Editing a nanobody against a bacterial SCP2 domain

The target is a bacterial SCP2 domain-containing protein, possibly just one domain of it. Its site runs from a helix through a short strand, flanked by loops, into another helix, mixing hydrophobic and charged side chains.

Target sequence: MPATLSLVDYFSVALPNILRQRAQHATAAGVNIRFVVTGRGGGTWTLRLRPPSACVVQGAEWKADLIVSITVPQMRHMLAGTFDARRAIARGDIDLRGDVSLLKHVAFLLQAQNPAGQTAQAL

Starting nanobody: QVQLVETGGGLVQPGGSLKLSCAASGSSVSDFLMGWYRQAPGKQRELVATMFRDGRPRSEDSVKGRFTISRDNAKNTVYLQMNSLKPEDTAVYYCNALYLGSDISVYWGQGTQVTVSS

The predicted pose of the binder on its target:
Amino acid sequence: MPATLSLVDYFSVALPNILRQRAQHATAAGVNIRFVVTGRGGGTWTLRLRPPSACVVQGAEWKADLIVSITVPQMRHMLAGTFDARRAIARGDIDLRGDVSLLKHVAFLLQAQNPAGQTAQAL
Amino acid sequence: QVQLVETGGGLVQPGGSLKLSCAASGSSVSDFLMGWYRQAPGKQRELVATMFRDGRPRSEDSVKGRFTISRDNAKNTVYLQMNSLKPEDTAVYYCNALYLGSDISVYWGQGTQVTVSS
């Protein structure tokens, strides 16, 4: 992730655009997935992955079927393609609560990426 | 492709013990993040214990000190030792295997009933 992109900008602009481009897949699950990003510059966002459209809402007002807890540095490194979230989850460095089968609906965010910028296109 | 079969559930008195088994076939349990979940009637399924791929166990706070997850790679089986059982532990217990490779694959067992009652 570029040094100037805040996590607020990611969740409020970049991620909604990505979900719109994946609209059919993003709404098929009929679920809500929450990201709790801890630390300075973090926050809580809930991905609504259900009809009529996928969107991202700030906060925890919507019930979540899966909650992913990650730190600001982990999130920034993941978006920059320098952090393998799947390995971190397997090791217990990133916490999951709820129905873990729902990770498949955000798998594109969790893949290890070539740091030469492929993460920016996947986002 | 991966199948999980839970056994070892049953009726037990408060303070008793049970050991649940989750036998896997189709792939090695050491390739997965393995977990035990439980679901009481009318409640959401909750994680109670995790076996990480490197063999490190973790029990959740709700069962800390009472439940211990373990893994036997030779038998391709994950266990949940449940001690000091309480009525609130009554639930269907599910084994879960989470594969975190190039894709994410999730496998659940059918569950085994644990009932803690006088």

Numbering is sequential along each chain rather than by an antibody scheme. All structures and outcomes here come from computed models of the complex, not from measurements.

Initially the nanobody's CDR3 lies against the helices, while CDR2 meets the first helix's end and the strand. Edited residues are always the binder's, and the residues they contact are the target's.

1. L33Q, R56K and L100F alter three contacts: CDR1's Leu33 rests on target Ile89, CDR2's Arg56 hydrogen-bonds to the Arg91 backbone, and CDR3's Leu100 covers Arg86, Ile89 and Ala90. The design ranks worse than the start, with no reliable placement. Putting polar glutamine against isoleucine may contribute.

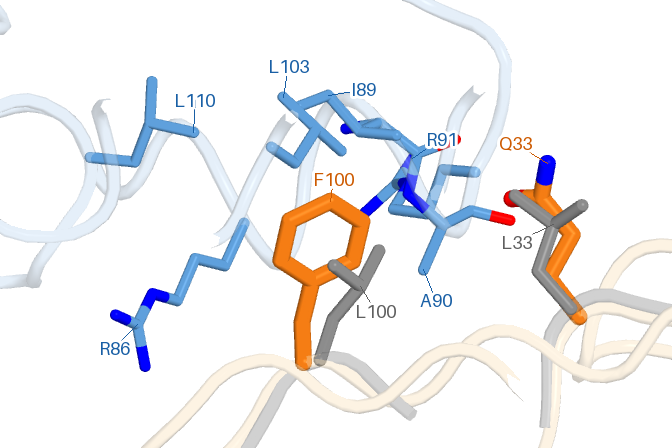
L100F and L33Q overlaid on the earlier pose near target Arg86, Ile89 and Ala90, with old side chains gray, new ones orange and target residues blue. Only one of the repeated predictions is pictured each time, with dashes for its possible hydrogen bonds; the discussion ignores those that don't recur across predictions.

2. L33I comes with CDR3's S102G and V106D. Leu33 touches Ile89, the Ser102 backbone bonds to Arg86, and Val106 lies against target Val100 and Ser101. Predicted affinity is lower and the pose uncertain. Aspartate plausibly pays for shedding water beside a valine.

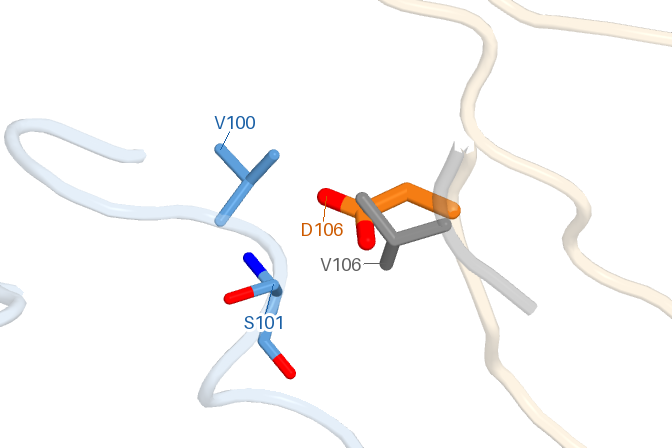
V106D overlaid on the earlier pose beside target Val100 and Ser101.

3. R53V changes CDR2's contact with Ala90, while N96T and V106H change CDR3 residues that respectively graze and rest on target Val100. This ranks worse, and the model cannot settle on a complex. Histidine may be too bulky or polar here.

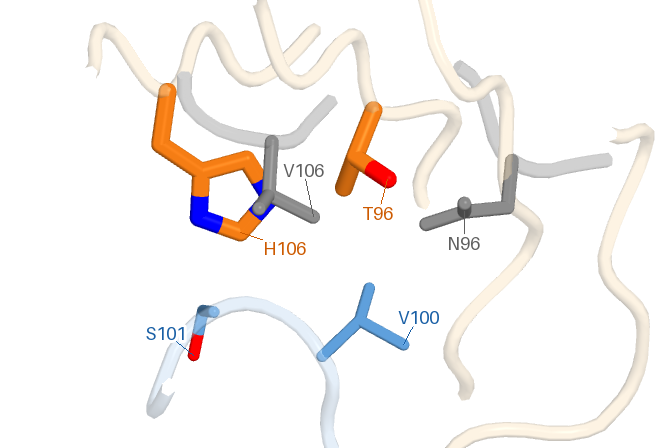
V106H and N96T near target Val100 and Ser101.

4. F52Q replaces a CDR2 ring lying on Arg91 and Gly92. D103G and S105D change CDR3 residues, the first brushing Arg86, the second without a steady partner. The set is predicted to be harmful. Docking becomes doubtful, perhaps for want of the ring's flat surface.

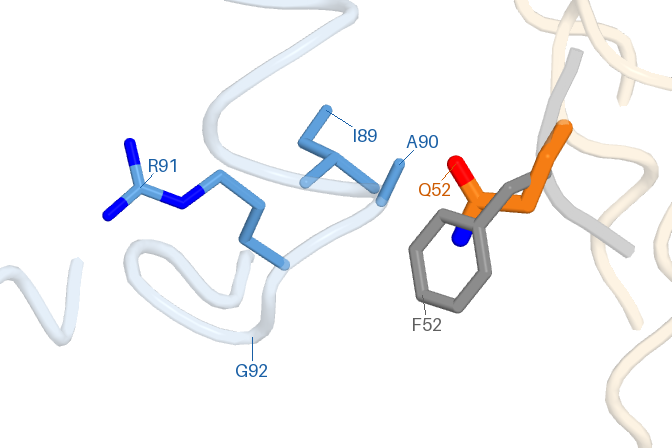
F52Q beside target Arg91 and Gly92.

5. L33R, R58L, G101D and D103E come together. Leu33 contacts Ile89, CDR2's Arg58 pairs with Asp95, and at target Arg86, Gly101 makes a backbone hydrogen bond while Asp103 only brushes past. The design ranks worse, without a trustworthy pose. Charging a hydrophobic contact is one possible cause.

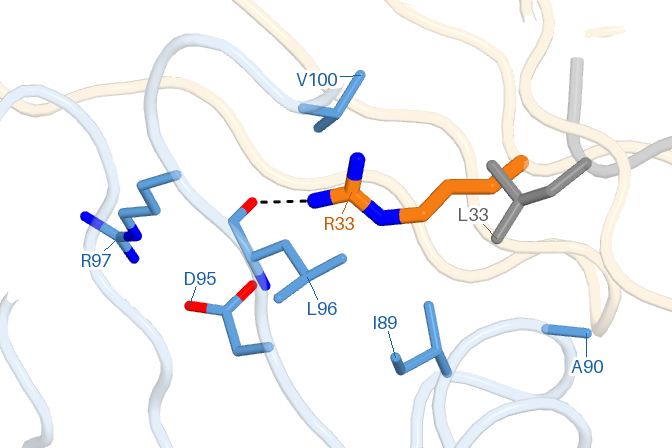
L33R near target Ile89, Ala90 and Val100.

6. F32Y and D54N change residues without steady contacts, F52Y alters the ring on Arg91 and Gly92, and I104F enlarges CDR3's contact with target Leu103. Predicted affinity is higher, making this the running best. Phe104 reaches target Arg86, Leu103, Lys104, Ala107 and Leu110, Tyr52 adds Ala90, Asn54 grazes Ala90 and Arg91, and Tyr32 stays unengaged. Broader hydrophobic burial probably outweighs two lost backbone bonds to Arg86, though no edit is isolated.

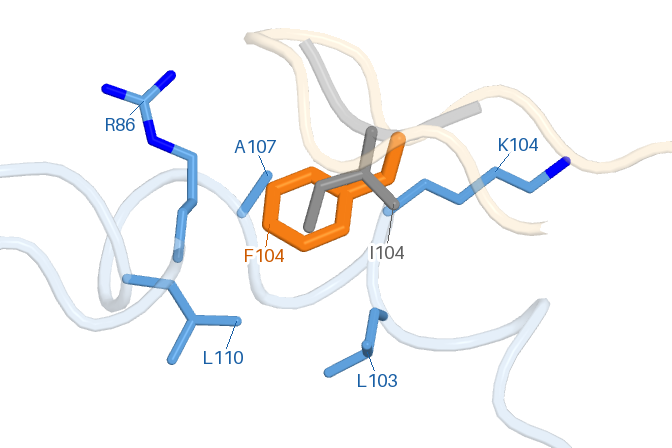
I104F among target Arg86, Leu103, Lys104, Ala107 and Leu110.

7. L33T, R53M and R56Y replace the leucine on Ile89 and two arginines, which now hydrogen-bond to the Ala90 and Gly92 backbones respectively. The design ranks far worse than the running best. No dependable complex emerges; tyrosine may be unable to reproduce Arg56's bond.

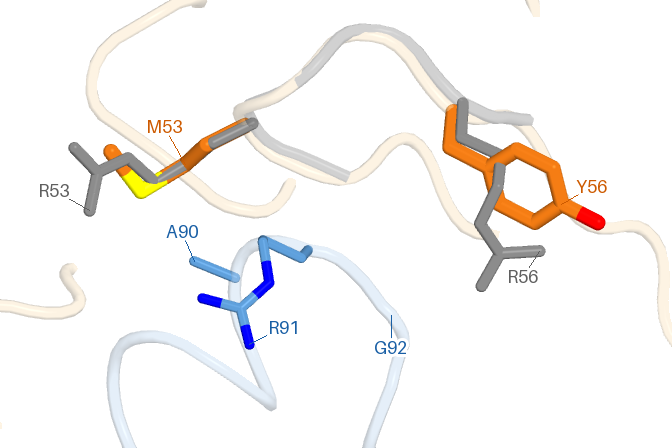
R53M and R56Y overlaid on the earlier pose along target Ala90, Arg91 and Gly92.

8. Y52F removes the hydroxyl from the ring over Ala90 to Gly92. R58Y replaces an arginine paired with Asp95 but close to like-charged Arg97, and S102P replaces a serine whose backbone now bonds to Gln111. Predicted affinity is much lower. With the placement unresolved, contacts offer no explanation.

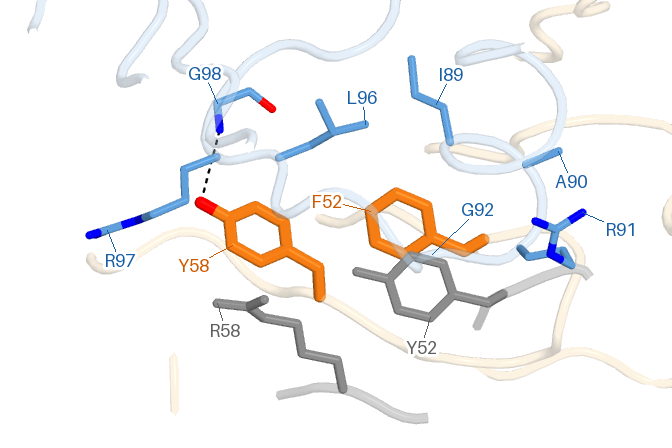
Y52F and R58Y along target Ile89 to Gly92 and Leu96 to Gly98.

9. L33F and R53N change the contacts with Ile89 and Ala90, L98D changes CDR3's leucine on target Val100, and F104L shrinks the ring spanning both helices. Together they are predicted to be very harmful, leaving the pose undetermined. A buried carboxylate and lost aromatic surface are both plausible costs.

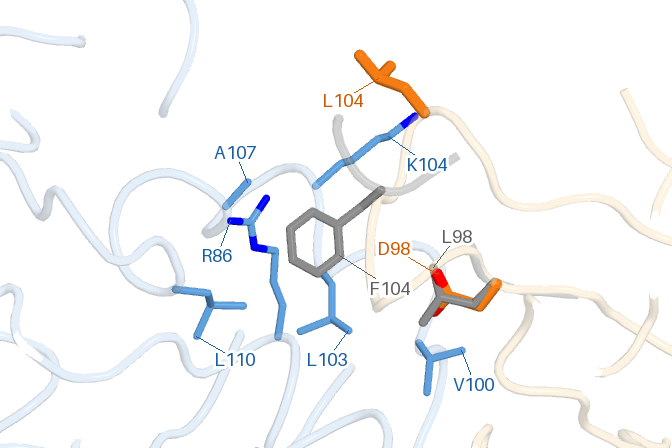
F104L and L98D overlaid on the earlier pose near target Val100, Leu103 and Leu110.

10. R58S removes Asp95's partner, L98F enlarges the residue on target Val100, and F104M swaps the ring on target Leu103 for a flexible chain. This ranks worse, with no convincing docking. The replacements at 98 and 104 are hydrophobic, so shape may matter too.

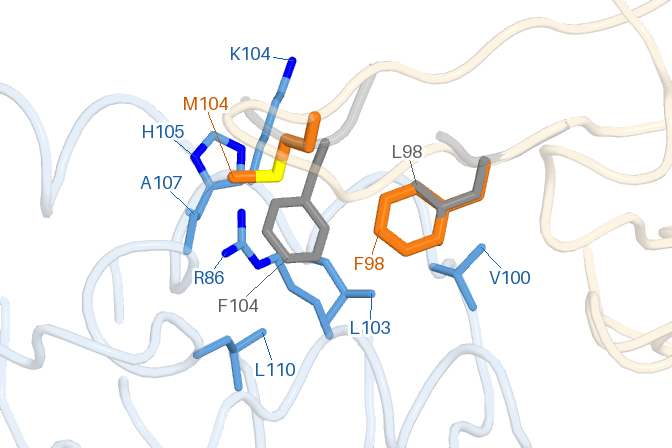
F104M and L98F overlaid on the earlier pose near target Val100, Leu103 and Ala107.

11. R53W changes the residue against Ala90, N54D restores a charge at the edge of Ala90 and Arg91, and F104Y adds a hydroxyl to the ring by Ala107 and Leu110. Predicted affinity is far lower. The pose is unreliable, but that hydroxyl might lack a partner in such nonpolar surroundings.

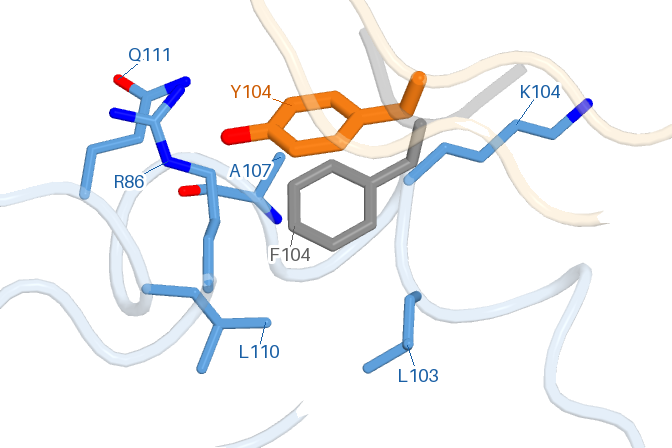
F104Y overlaid on the earlier pose among target Leu103, Ala107 and Leu110.

12. N54F and D103Y put rings at slight contacts, the first with Ala90 and Arg91, the second with target Lys104. V106T adds polarity against target Ser101. The combination ranks far worse and cannot be placed with confidence. Those margins may lack room for rings.

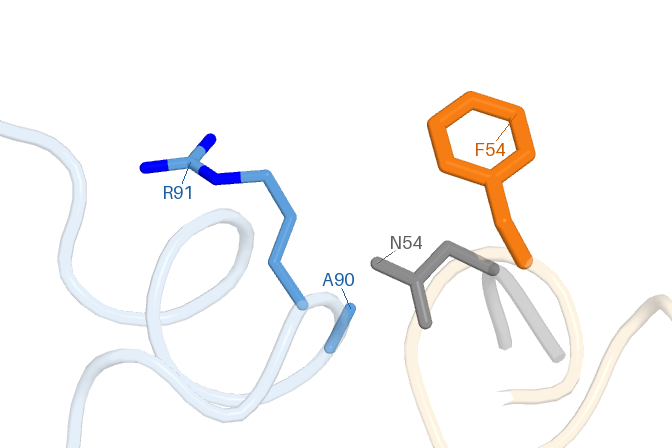
N54F overlaid on the earlier pose beside target Ala90 and Arg91.

13. L98V and L100I reshape the leucines on target Val100 and on Ile89 and Ala90, while D103N neutralizes the aspartate skimming target Lys104. These conservative edits are predicted to be strongly harmful. The docking is unclear; branching nearer the backbone may spoil the leucines' fit.

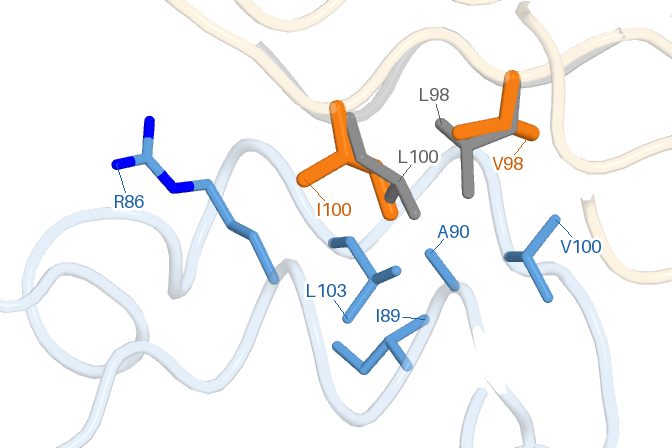
L100I and L98V overlaid on the earlier pose near target Ile89, Ala90 and Val100.

14. V29I changes an unengaged CDR1 residue, L33I the contact with Ile89, and S102P the serine bonded to Gln111. The design ranks far better and becomes the running best. The pose shifts: Ile33 meets target Val100, Pro102 keeps the backbone bond, and Ile29 remains unengaged. Binder Tyr37 gains a hydrogen bond to Asp99, Arg56 pairs with Asp95, and Tyr52 trades its earlier packing for a bond to the Leu96 backbone. Proline may steady CDR3, but both L33I and S102P appeared in lower-ranking designs, so context evidently matters.

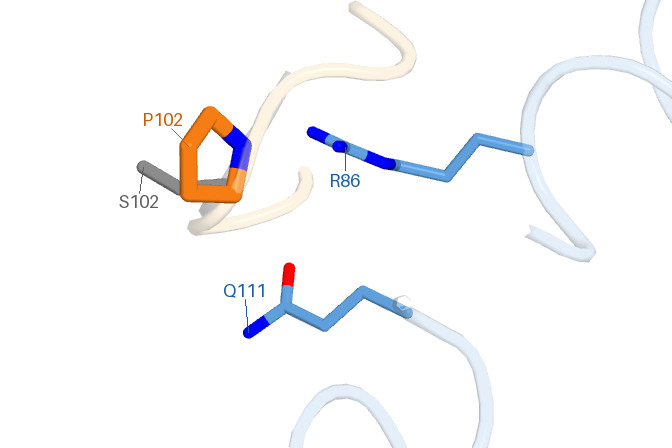
S102P near target Arg86 and Gln111.

15. P57T and S105K change residues with no lasting contacts. R58Y replaces an arginine that pairs with Asp95, bonds to the Leu96 backbone and presses against Arg97. Predicted affinity is higher, and all three edits carry forward. Tyr58 lies on Arg97 and Gly98 and hydrogen-bonds to the latter's backbone, while Thr57 and Lys105 stay unengaged. Relieving repulsion probably helps now that binder Arg56 also serves Asp95, as it did not in design 8.

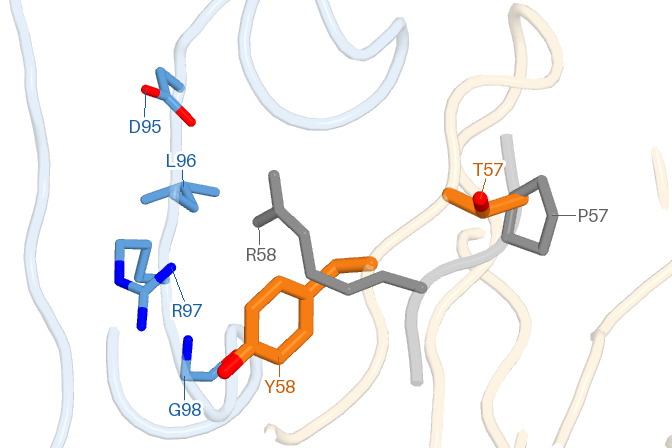
R58Y and P57T beside target Asp95 to Gly98.

16. I33S shrinks the residue now on Ala90 and target Val100, R56S removes the arginine holding Gly92 and Asp95, and F104Y modifies the ring against the second helix. The design ranks far worse, with no credible pose. Losing both hydrophobic contact and the salt bridge could explain it.

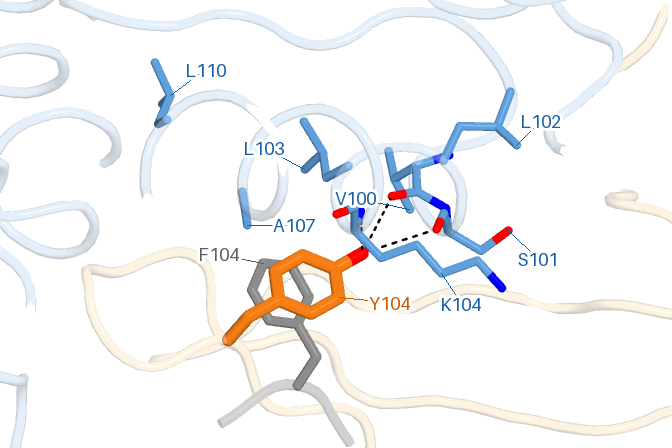
F104Y near target Leu103, Lys104, Ala107 and Leu110.

17. Y52N and F104I remove rings, one on Gly92, Leu96 and target Val100, the other on the second helix. R53S changes the Ala90 contact, and P102G loosens a residue grazing Arg86. Predicted affinity is much lower. The nanobody docks differently: Ile104 meets target Leu5, Tyr10 and Ala14, Asn52 brushes Gln21, and Ser53 and Gly102 have no steady partners. The rings probably help anchor the earlier pose.

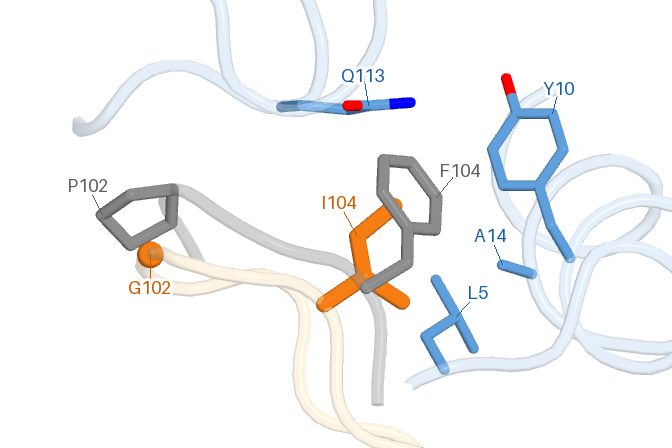
F104I and P102G with the binders superposed, showing target Leu5, Tyr10, Ala14 and Gln113.

18. I33F, T50S and L98S all alter neighbors of target Val100, which CDR2's Thr50 touches only lightly. Y58I removes the ring on Arg97 and Gly98. The set is predicted to be very harmful, and the placement is uncertain. Crowding one side of the valine while uncovering another may be responsible.

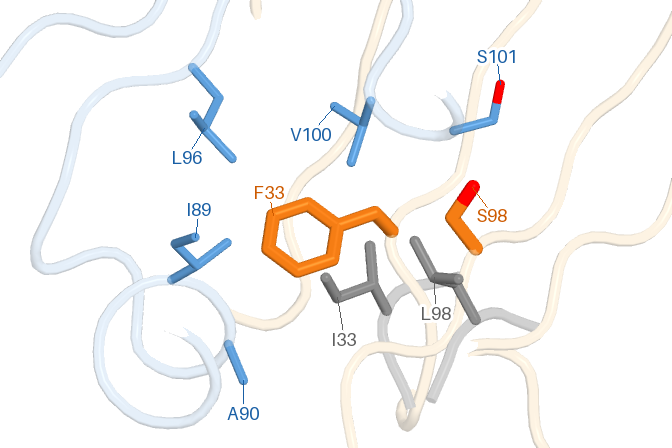
I33F and L98S around target Ala90, Val100 and Ser101.

The overall best is design 15, which combines the edits of designs 6, 14 and 15. It ranks far better than the start and has a confidently predicted interface.

Final nanobody: QVQLVETGGGLVQPGGSLKLSCAASGSSISDYIMGWYRQAPGKQRELVATMYRNGRTYSEDSVKGRFTISRDNAKNTVYLQMNSLKPEDTAVYYCNALYLGPDFKVYWGQGTQVTVSS

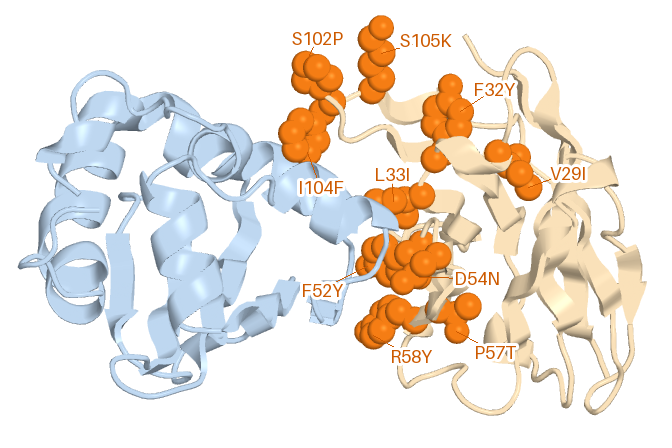
The whole final complex, with the target pale blue, the binder pale orange and side chains that differ from the start as orange spheres.

Since edits always came in groups, single-position preferences remain inferences. The predictions favor well-fitted hydrophobic side chains on the helices: binder Phe104 against target Leu103, Lys104, Ala107 and Leu110, binder Ile33 and Leu98 around target Val100, and binder Leu100 on Ile89 and Ala90. Along the strand and loops, they favor tyrosines at binder 52 and 58, with Arg56 pairing with target Asp95 and Tyr37 bonding to target Asp99. Binder Arg53, Asn54 and Gly101 add backbone hydrogen bonds to target Ala90, Arg91 and Arg86, respectively, and proline suits binder 102 in this setting. The models argue against polar or oversized residues at 33 and 98, replacing Phe104 even with tyrosine, and leaving target Asp95 without a positive partner.